Q: What surface of the target does the binder cover?

A: The target is a competence/damage-inducible protein from an Erysipelotrichaceae bacterium. The binder pairs its first strand with an exposed target strand and lays its second helix against the neighbouring helix and loops. No design here has been made or tested; structures and outcomes alike are predictions.

Q: The target sequence is MEHLIKVLQEKKLTLSLCESFTGGLMASELCKTPGASNVFLGSIVAYSKQAKIDVVHVEPSLIEQFGMISPLVVKDMAEKTRILFHSDFCIAFSGNAGPDATEGKPVGLWYGALTSEHKTLIFSGISNMNRNALRTAAVEKGVKILMEELRNNDEWLINR

The starting binder, of 63 residues, is MKIKEFEEILKKIFKEMENPFNLLLEVIEKYAEEFPIIAIIVTKSKLSIFFEDGSIIEVDRKQ

Structure prediction before any mutation:
Amino acid sequence: MEHLIKVLQEKKLTLSLCESFTGGLMASELCKTPGASNVFLGSIVAYSKQAKIDVVHVEPSLIEQFGMISPLVVKDMAEKTRILFHSDFCIAFSGNAGPDATEGKPVGLWYGALTSEHKTLIFSGISNMNRNALRTAAVEKGVKILMEELRNNDEWLINR
Amino acid sequence: MKIKEFEEILKKIFKEMENPFNLLLEVIEKYAEEFPIIAIIVTKSKLSIFFEDGSIIEVDRKQ
Repeated sequence: MEHLIKVLQEKKLTLSLCESFTGGLMASELCKTPGASNVFLGSIVAYSKQAKIDVVHVEPSLIEQFGMISPLVVKDMAEKTRILFHSDFCIAFSGNAGPDATEGKPVGLWYGALTSEHKTLIFSGISNMNRNALRTAAVEKGVKILMEELRNNDEWLINR
Repeated sequence: MKIKEFEEILKKIFKEMENPFNLLLEVIEKYAEEFPIIAIIVTKSKLSIFFEDGSIIEVDRKQ
């Protein structure tokens, strides 16, 4: 996590988050680094369908058609939150840590999105890990995806 | 515990701690059955908490 913060600081890029099943874990990990608030602009933790609609402003029809645990809803979560915070990047997560299956989808399924002004990348995972391990795995993958995009700075600089 | 006491706890954590987010989340989860929260928004300067009944608590860190 310290490495991500350092790279964002060096490149003068900002990040926001929209978490659901991860419960604020990524925001919490980012905030452990001194000076994180210069690049980490803020987070929304949206626990319910209603919060995704009323607080994040996810399009209700996406939830109705695809469910909260879906590529399109997590994409909308990321895009709406990036605009709200005016950040360069946003990462969002939505998934099911259990104990019960929901929306006809397996326990342990989750989606993430990394978005910027120019594009959105969708990523996902599925595992029968316990709740905390699943949350940690999702956050680690989100960090890895963002670090990979930051290494390819030519694409972001060209498309600014 | 009453909602006002819960609010004062969250305000104290947010205003007084350099890195309040971990403790905020712990307290919110500990009392989730008593105080059902549907969302939170956290920035450097502001905490917003959205309750299931539609009520909202807002806390400014400083300024």

Do leucine in place of Ala32 and isoleucine in place of Val42 make a binder that retains, exceeds or falls short of the starting design's binding?

A: It is predicted to exceed it and becomes the incumbent. Leu32, on the second helix, reaches target Tyr47, where alanine had no steady contact. Ile42, on the first strand, keeps the backbone hydrogen bond to target Ser43. Extra nonpolar packing may help, but neither change can be credited alone.

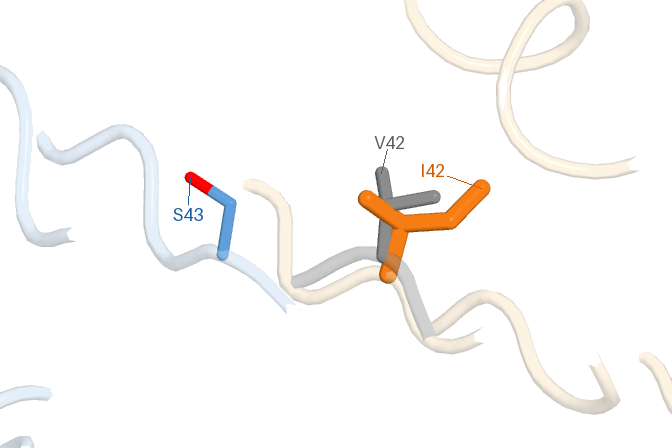
Isoleucine in place of Val42 beside target Ser43, with the old side chain gray, the new one orange and the target blue. These views use one predicted model apiece and draw its polar contacts as dashes; the text follows the consensus of the predictions, so the two can differ.

Q: Do glycine in place of Phe21, valine in place of Ile41 and histidine in place of Ile42 favour binding?

A: They strongly disfavour it in the prediction. Phe21, on the second helix, covered target Cys31, Ser37, Phe40 and Gly42; glycine hardly meets the surface. Val41 keeps target Ile44 but loses Val55 and Phe85, while His42 preserves the backbone bond. Lost hydrophobic contact is a likely cause.

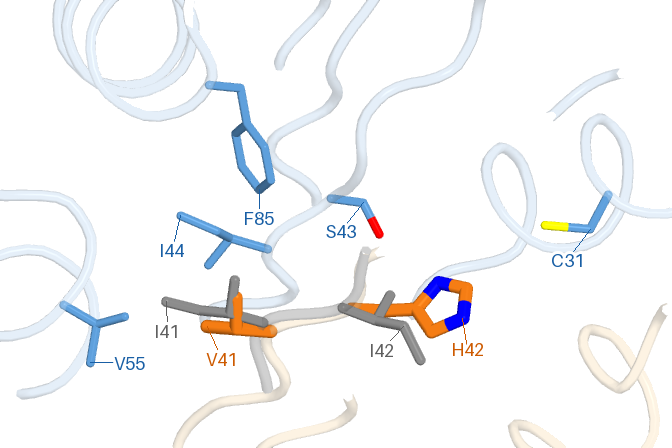
Valine in place of Ile41 and histidine in place of Ile42, with target Cys31, Ser43, Ile44, Val55 and Phe85.

Q: Does valine in place of Ile28 raise binding?

A: It doesn't; it lowers predicted binding. Both side chains only graze target Gly23 and Tyr47, and valine loses a faint touch on Gly24. That hardly explains the drop.

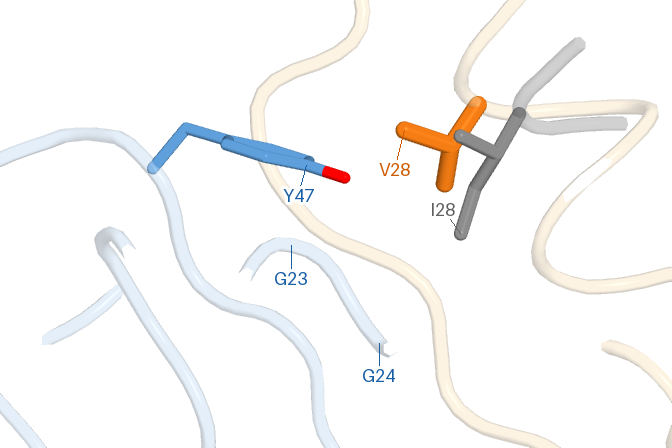
Valine in place of Ile28, with target Gly23, Gly24 and Tyr47.

Q: Are tyrosine in place of Phe21 and alanine in place of Ile40 beneficial, detrimental or neutral?

A: Neutral, as modelled, so the incumbent stays. The ring keeps target Cys31 and Phe40, exchanging Ser37 and Gly42 for Ala27 and Ser28. Ala40 gives up packing on target Tyr47 but still bonds to the backbone of Val45.

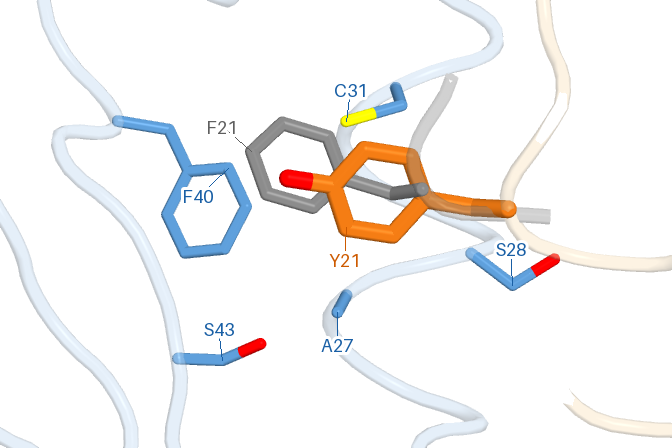
Tyrosine in place of Phe21, the old binder laid onto the new pose, with target Ala27, Ser28, Cys31 and Phe40.

Q: With glutamate in place of Lys4, methionine in place of Phe14 and arginine in place of Glu52, how does binding compare with the incumbent's?

A: It is expected to exceed it, and all three carry forward. Loop residue Arg52 gains a backbone hydrogen bond to target Gln50. Positions 4 and 14, on the first helix, have no steady target contact before or after. The source of the gain is unresolved.

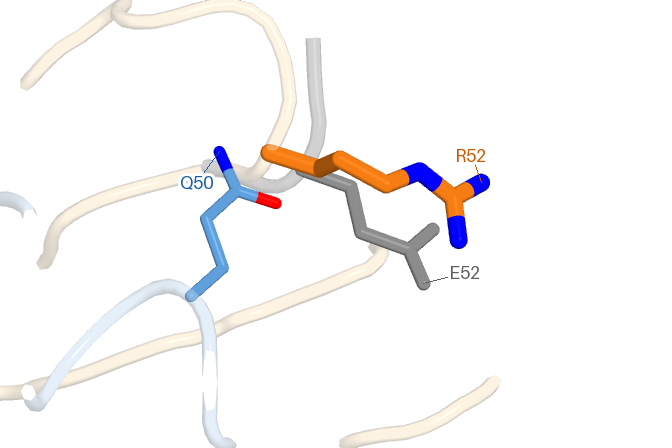
Arginine in place of Glu52, with target Gln50.

Q: Do valine in place of Ile38 and leucine in place of Ile42 favour or disfavour binding?

A: They disfavour predicted binding heavily. Both strand positions keep their backbone bonds, but Val38 loses target Gln50 and Leu42 loses target Ala27. Strand pairing apparently needs well-fitted side chains too.

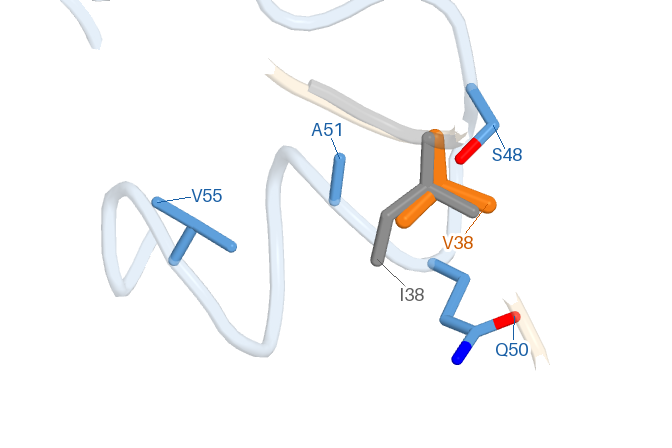
Valine in place of Ile38, with target Ser48, Gln50, Ala51 and Val55.

Q: Say whether proline in place of Lys44 raises binding.

A: It does, in the prediction, giving a new incumbent. Just past the first strand, lysine lay against target Cys31 and Ser37 and hydrogen-bonded to the backbone of Thr33. Proline trades that bond for contact with target Phe40. Its nonpolar ring probably suits this patch and may stiffen the loop.

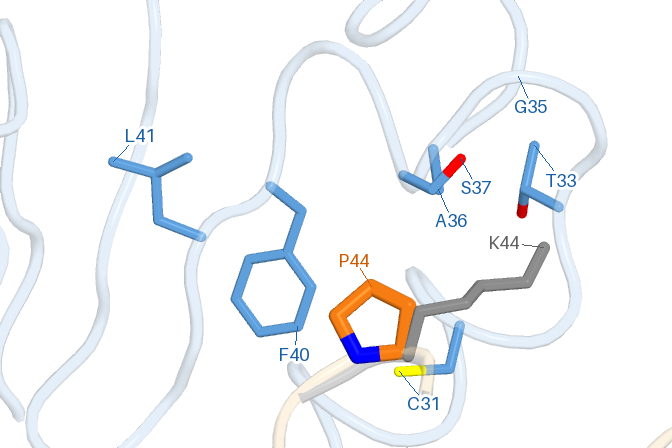
Proline in place of Lys44, with target Cys31, Thr33, Ser37 and Phe40.

Q: Which label fits methionine in place of Leu32 with leucine in place of Ile38?

A: Detrimental, as computed. Met32 still meets target Tyr47. Leu38 keeps target Gln50 and Ala51 and adds Val55, but loses the backbone bond to Tyr47; binder Ile37 and Ile40 also leave that tyrosine. Leucine, lacking isoleucine's branch near the backbone, may hold the strand less well, though methionine could share the blame.

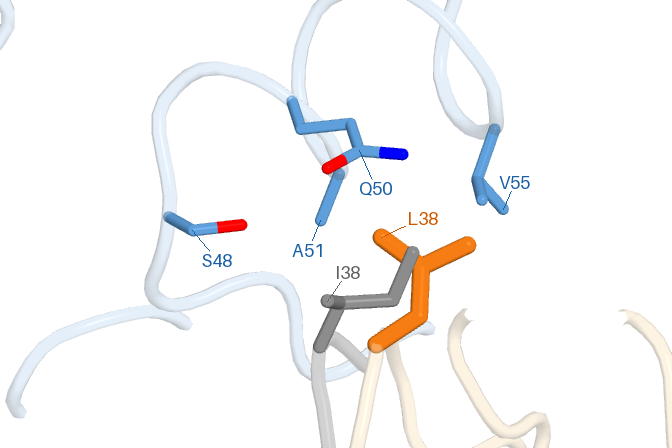
Leucine in place of Ile38, with target Ser48, Gln50, Ala51 and Val55.

Q: Does tyrosine in place of Phe21, alone, retain, exceed or fall short of the incumbent's binding?

A: It is predicted to retain it. Either ring rests on target Ser28 and Cys31, and the hydroxyl finds no partner. Phe21 stays.

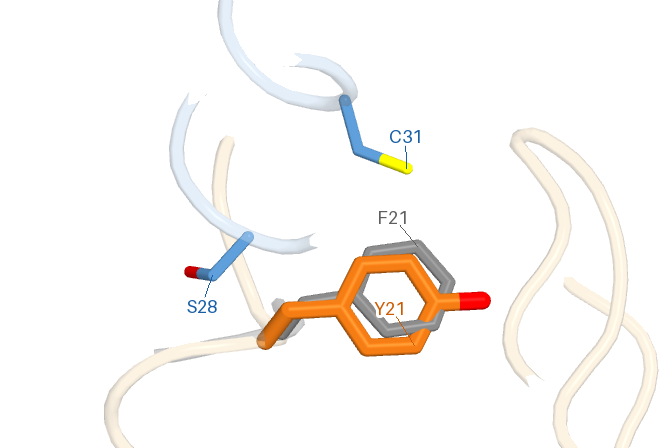
Tyrosine in place of Phe21, with target Ser28 and Cys31.

Q: Does alanine in place of Ile40, alone, favour binding or disfavour it?

A: Neither, it seems from the model. Packing on target Val45 and Tyr47 disappears, while the backbone bond to Val45 survives. The main chain appears to matter more here, though Ile40 is kept.

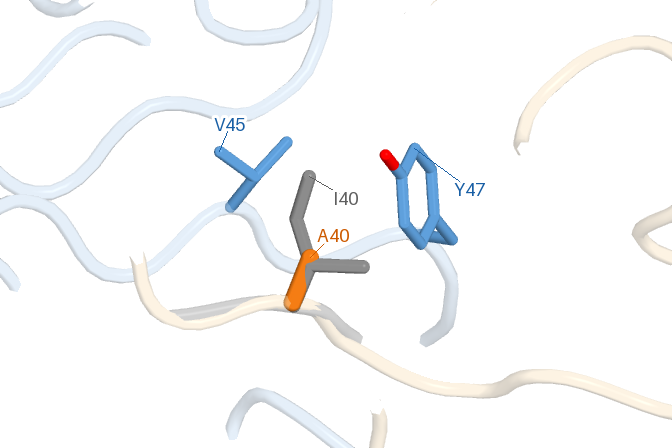
Alanine in place of Ile40, with target Val45 and Tyr47.

Q: Do tyrosine in place of Phe21, glycine in place of Asn22 and asparagine in place of Leu25 raise binding?

A: They don't; predicted binding is flat, and none is kept. Tyr21 holds the same contacts, and Gly22 preserves the backbone bond to target Ser28. Asn25 sits on target Gly24 as leucine did, adding hydrogen bonds to the backbone of Gly23 and Gly24. These may merely replace bonds to water.

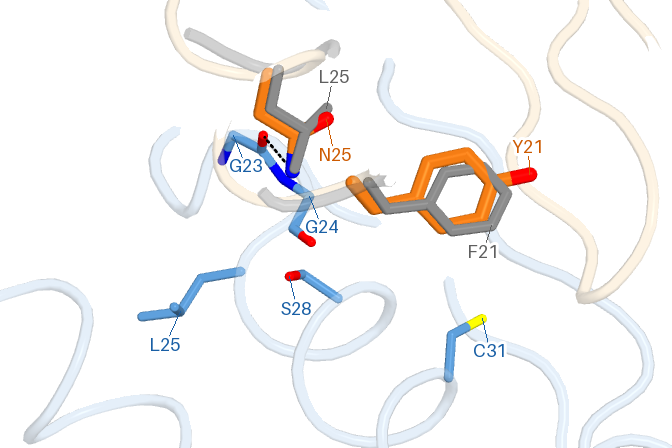
Asparagine in place of Leu25 and tyrosine in place of Phe21, with target Gly23, Gly24, Ser28 and Cys31.

Q: Is glutamate in place of Ala39 beneficial, detrimental or neutral?

A: Severely detrimental in the prediction, with no reliable bound arrangement. Alanine, within the paired strand, lightly touches target Val45, Ala46, Tyr47, Ala51 and Val55. A longer, charged side chain probably cannot fit this largely nonpolar space.

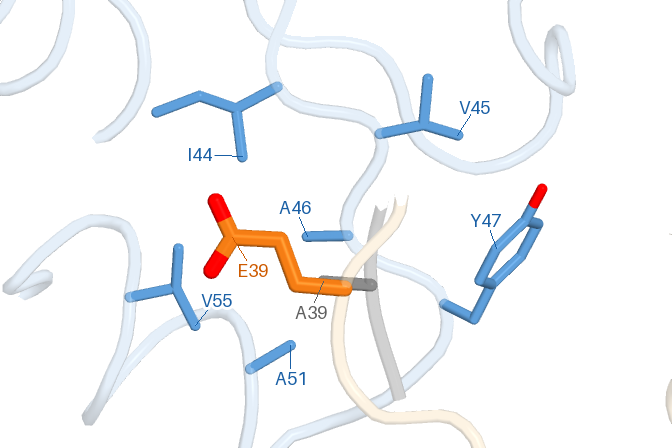
Glutamate in place of Ala39, laid onto the earlier design's pose, with target Val45, Ala46, Tyr47, Ala51 and Val55.

Q: How does tyrosine in place of Phe50 compare with the incumbent?

A: It retains the modelled binding, without being adopted. Phenylalanine, on the second strand, leans on target Val55, which tyrosine only brushes. That contact seems to contribute little.

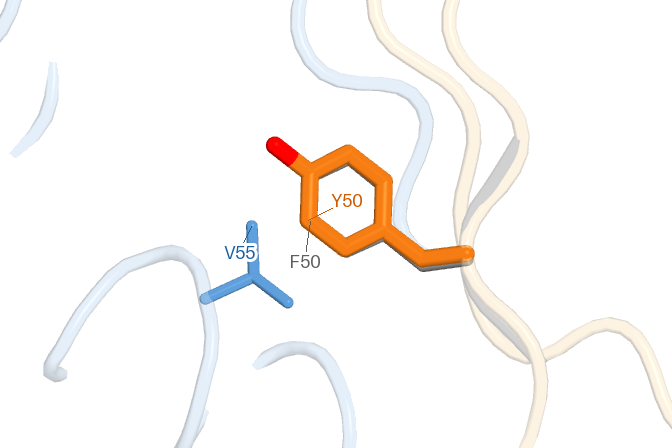
Tyrosine in place of Phe50, with target Val55.

Q: Does leucine in place of Arg52 favour or disfavour binding?

A: Neither, as predicted, so Arg52 stays. The backbone bond to target Gln50 fades to a slight touch without evident cost, casting doubt on it as the reason for the earlier three-change gain.

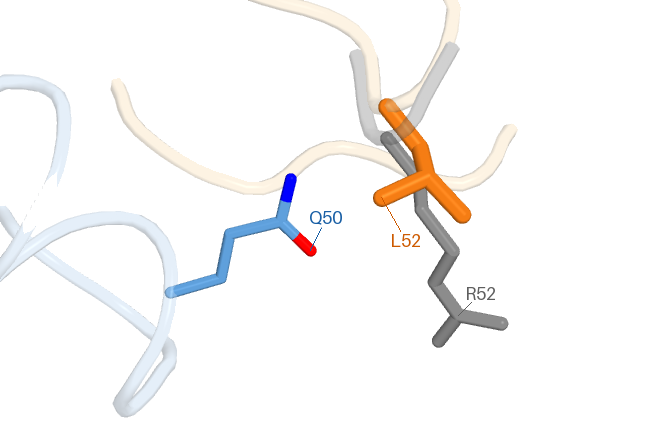
Leucine in place of Arg52, with target Gln50.

Q: Say whether phenylalanine in place of Ile41 and threonine in place of Pro44 raise binding.

A: They don't; expected binding falls. Phe41 shifts from target Ile44 to Phe85. Thr44 keeps target Cys31 and Ser37 but swaps Phe40 for Ala36. This fits a benefit from proline meeting Phe40, though either change could be responsible.

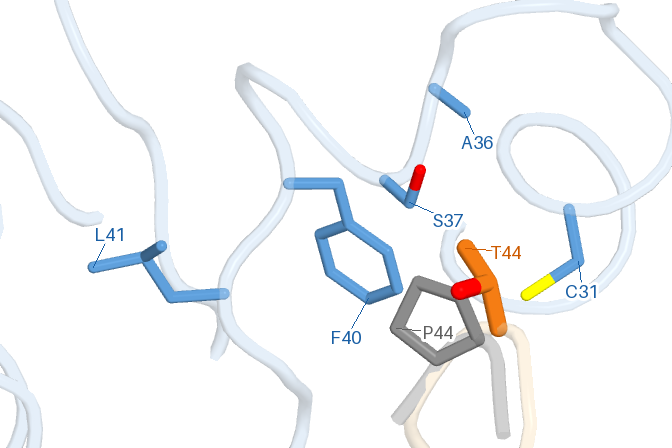
Threonine in place of Pro44, with target Cys31, Ala36, Ser37 and Phe40.

Q: Choose a label for leucine in place of Phe21 with serine in place of Ile37.

A: Strongly detrimental, as computed, and the binder cannot be placed with confidence. Phe21 covered target Ser28 and Cys31, and Ile37, just before the first strand, lay against target Tyr47. Losing either could matter, but the new contacts are unknown.

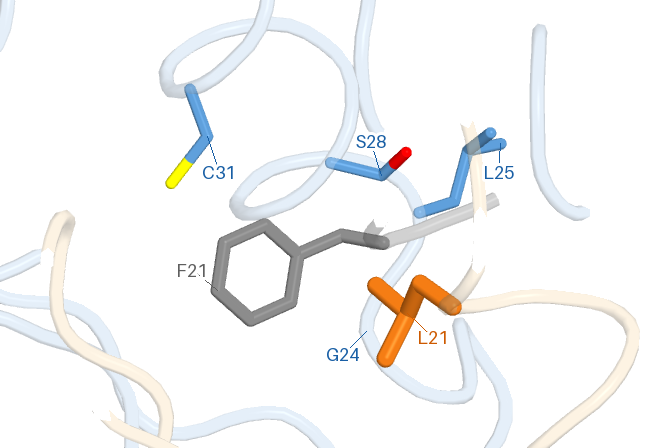
Leucine in place of Phe21, with target Gly24, Leu25, Ser28 and Cys31.

Q: With phenylalanine in place of Ile28 and glutamine in place of Thr43, does this step retain, exceed or fall short of the incumbent's binding?

A: It is predicted to fall far short. Position 28 still only skims target Tyr47. At the strand's end, Gln43 turns threonine's faint contacts into a hydrogen bond to the backbone of target Leu41, while binder Asn22 loses its bond to target Ser28. These shifts do not explain so large a drop.

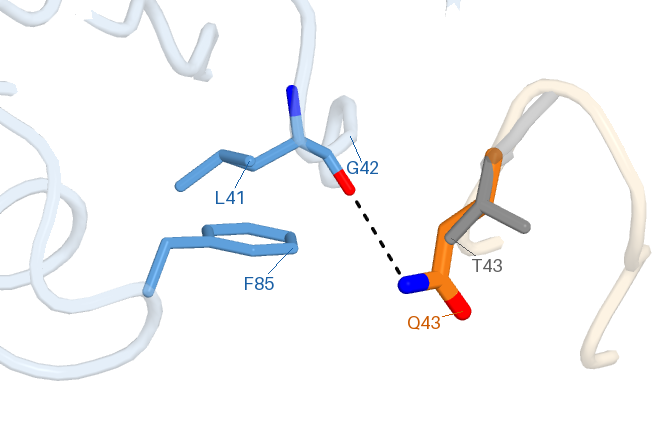
Glutamine in place of Thr43, with target Leu41, Gly42 and Phe85.

Q: Which design is best overall?

A: The incumbent carrying Glu4, Met14, Leu32, Ile42, Pro44 and Arg52. It is predicted to bind far better than the start, with a confidently modelled interface that also includes a salt bridge from binder Glu29 to target Arg135.

Its sequence is MKIEEFEEILKKIMKEMENPFNLLLEVIEKYLEEFPIIAIIITPSKLSIFFRDGSIIEVDRKQ

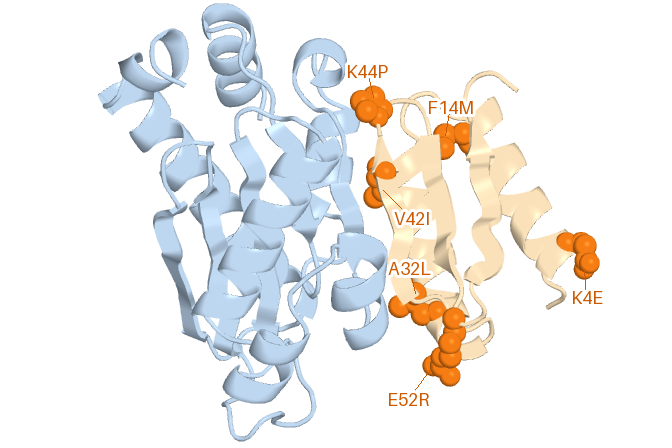
The final complex, target pale blue and binder pale orange, with side chains that differ from the start as orange spheres.

Q: What does this target want from a binder?

A: The predictions favour a strand whose positions 38, 40 and 42 pair with the backbone of target Tyr47, Val45 and Ser43, with small Ala39 facing the target and proline at 44 against target Phe40. They also favour an aromatic ring at 21 over target Cys31, isoleucine at 38, 41 and 42, and nonpolar Leu32 and Ile37 around target Tyr47, although those preferences rest mostly on combined changes. Position 40 tolerates alanine, 50 tyrosine and 52 leucine. The predictions argue against glutamate at 39, valine at 28, and counting on extra hydrogen bonds to improve binding.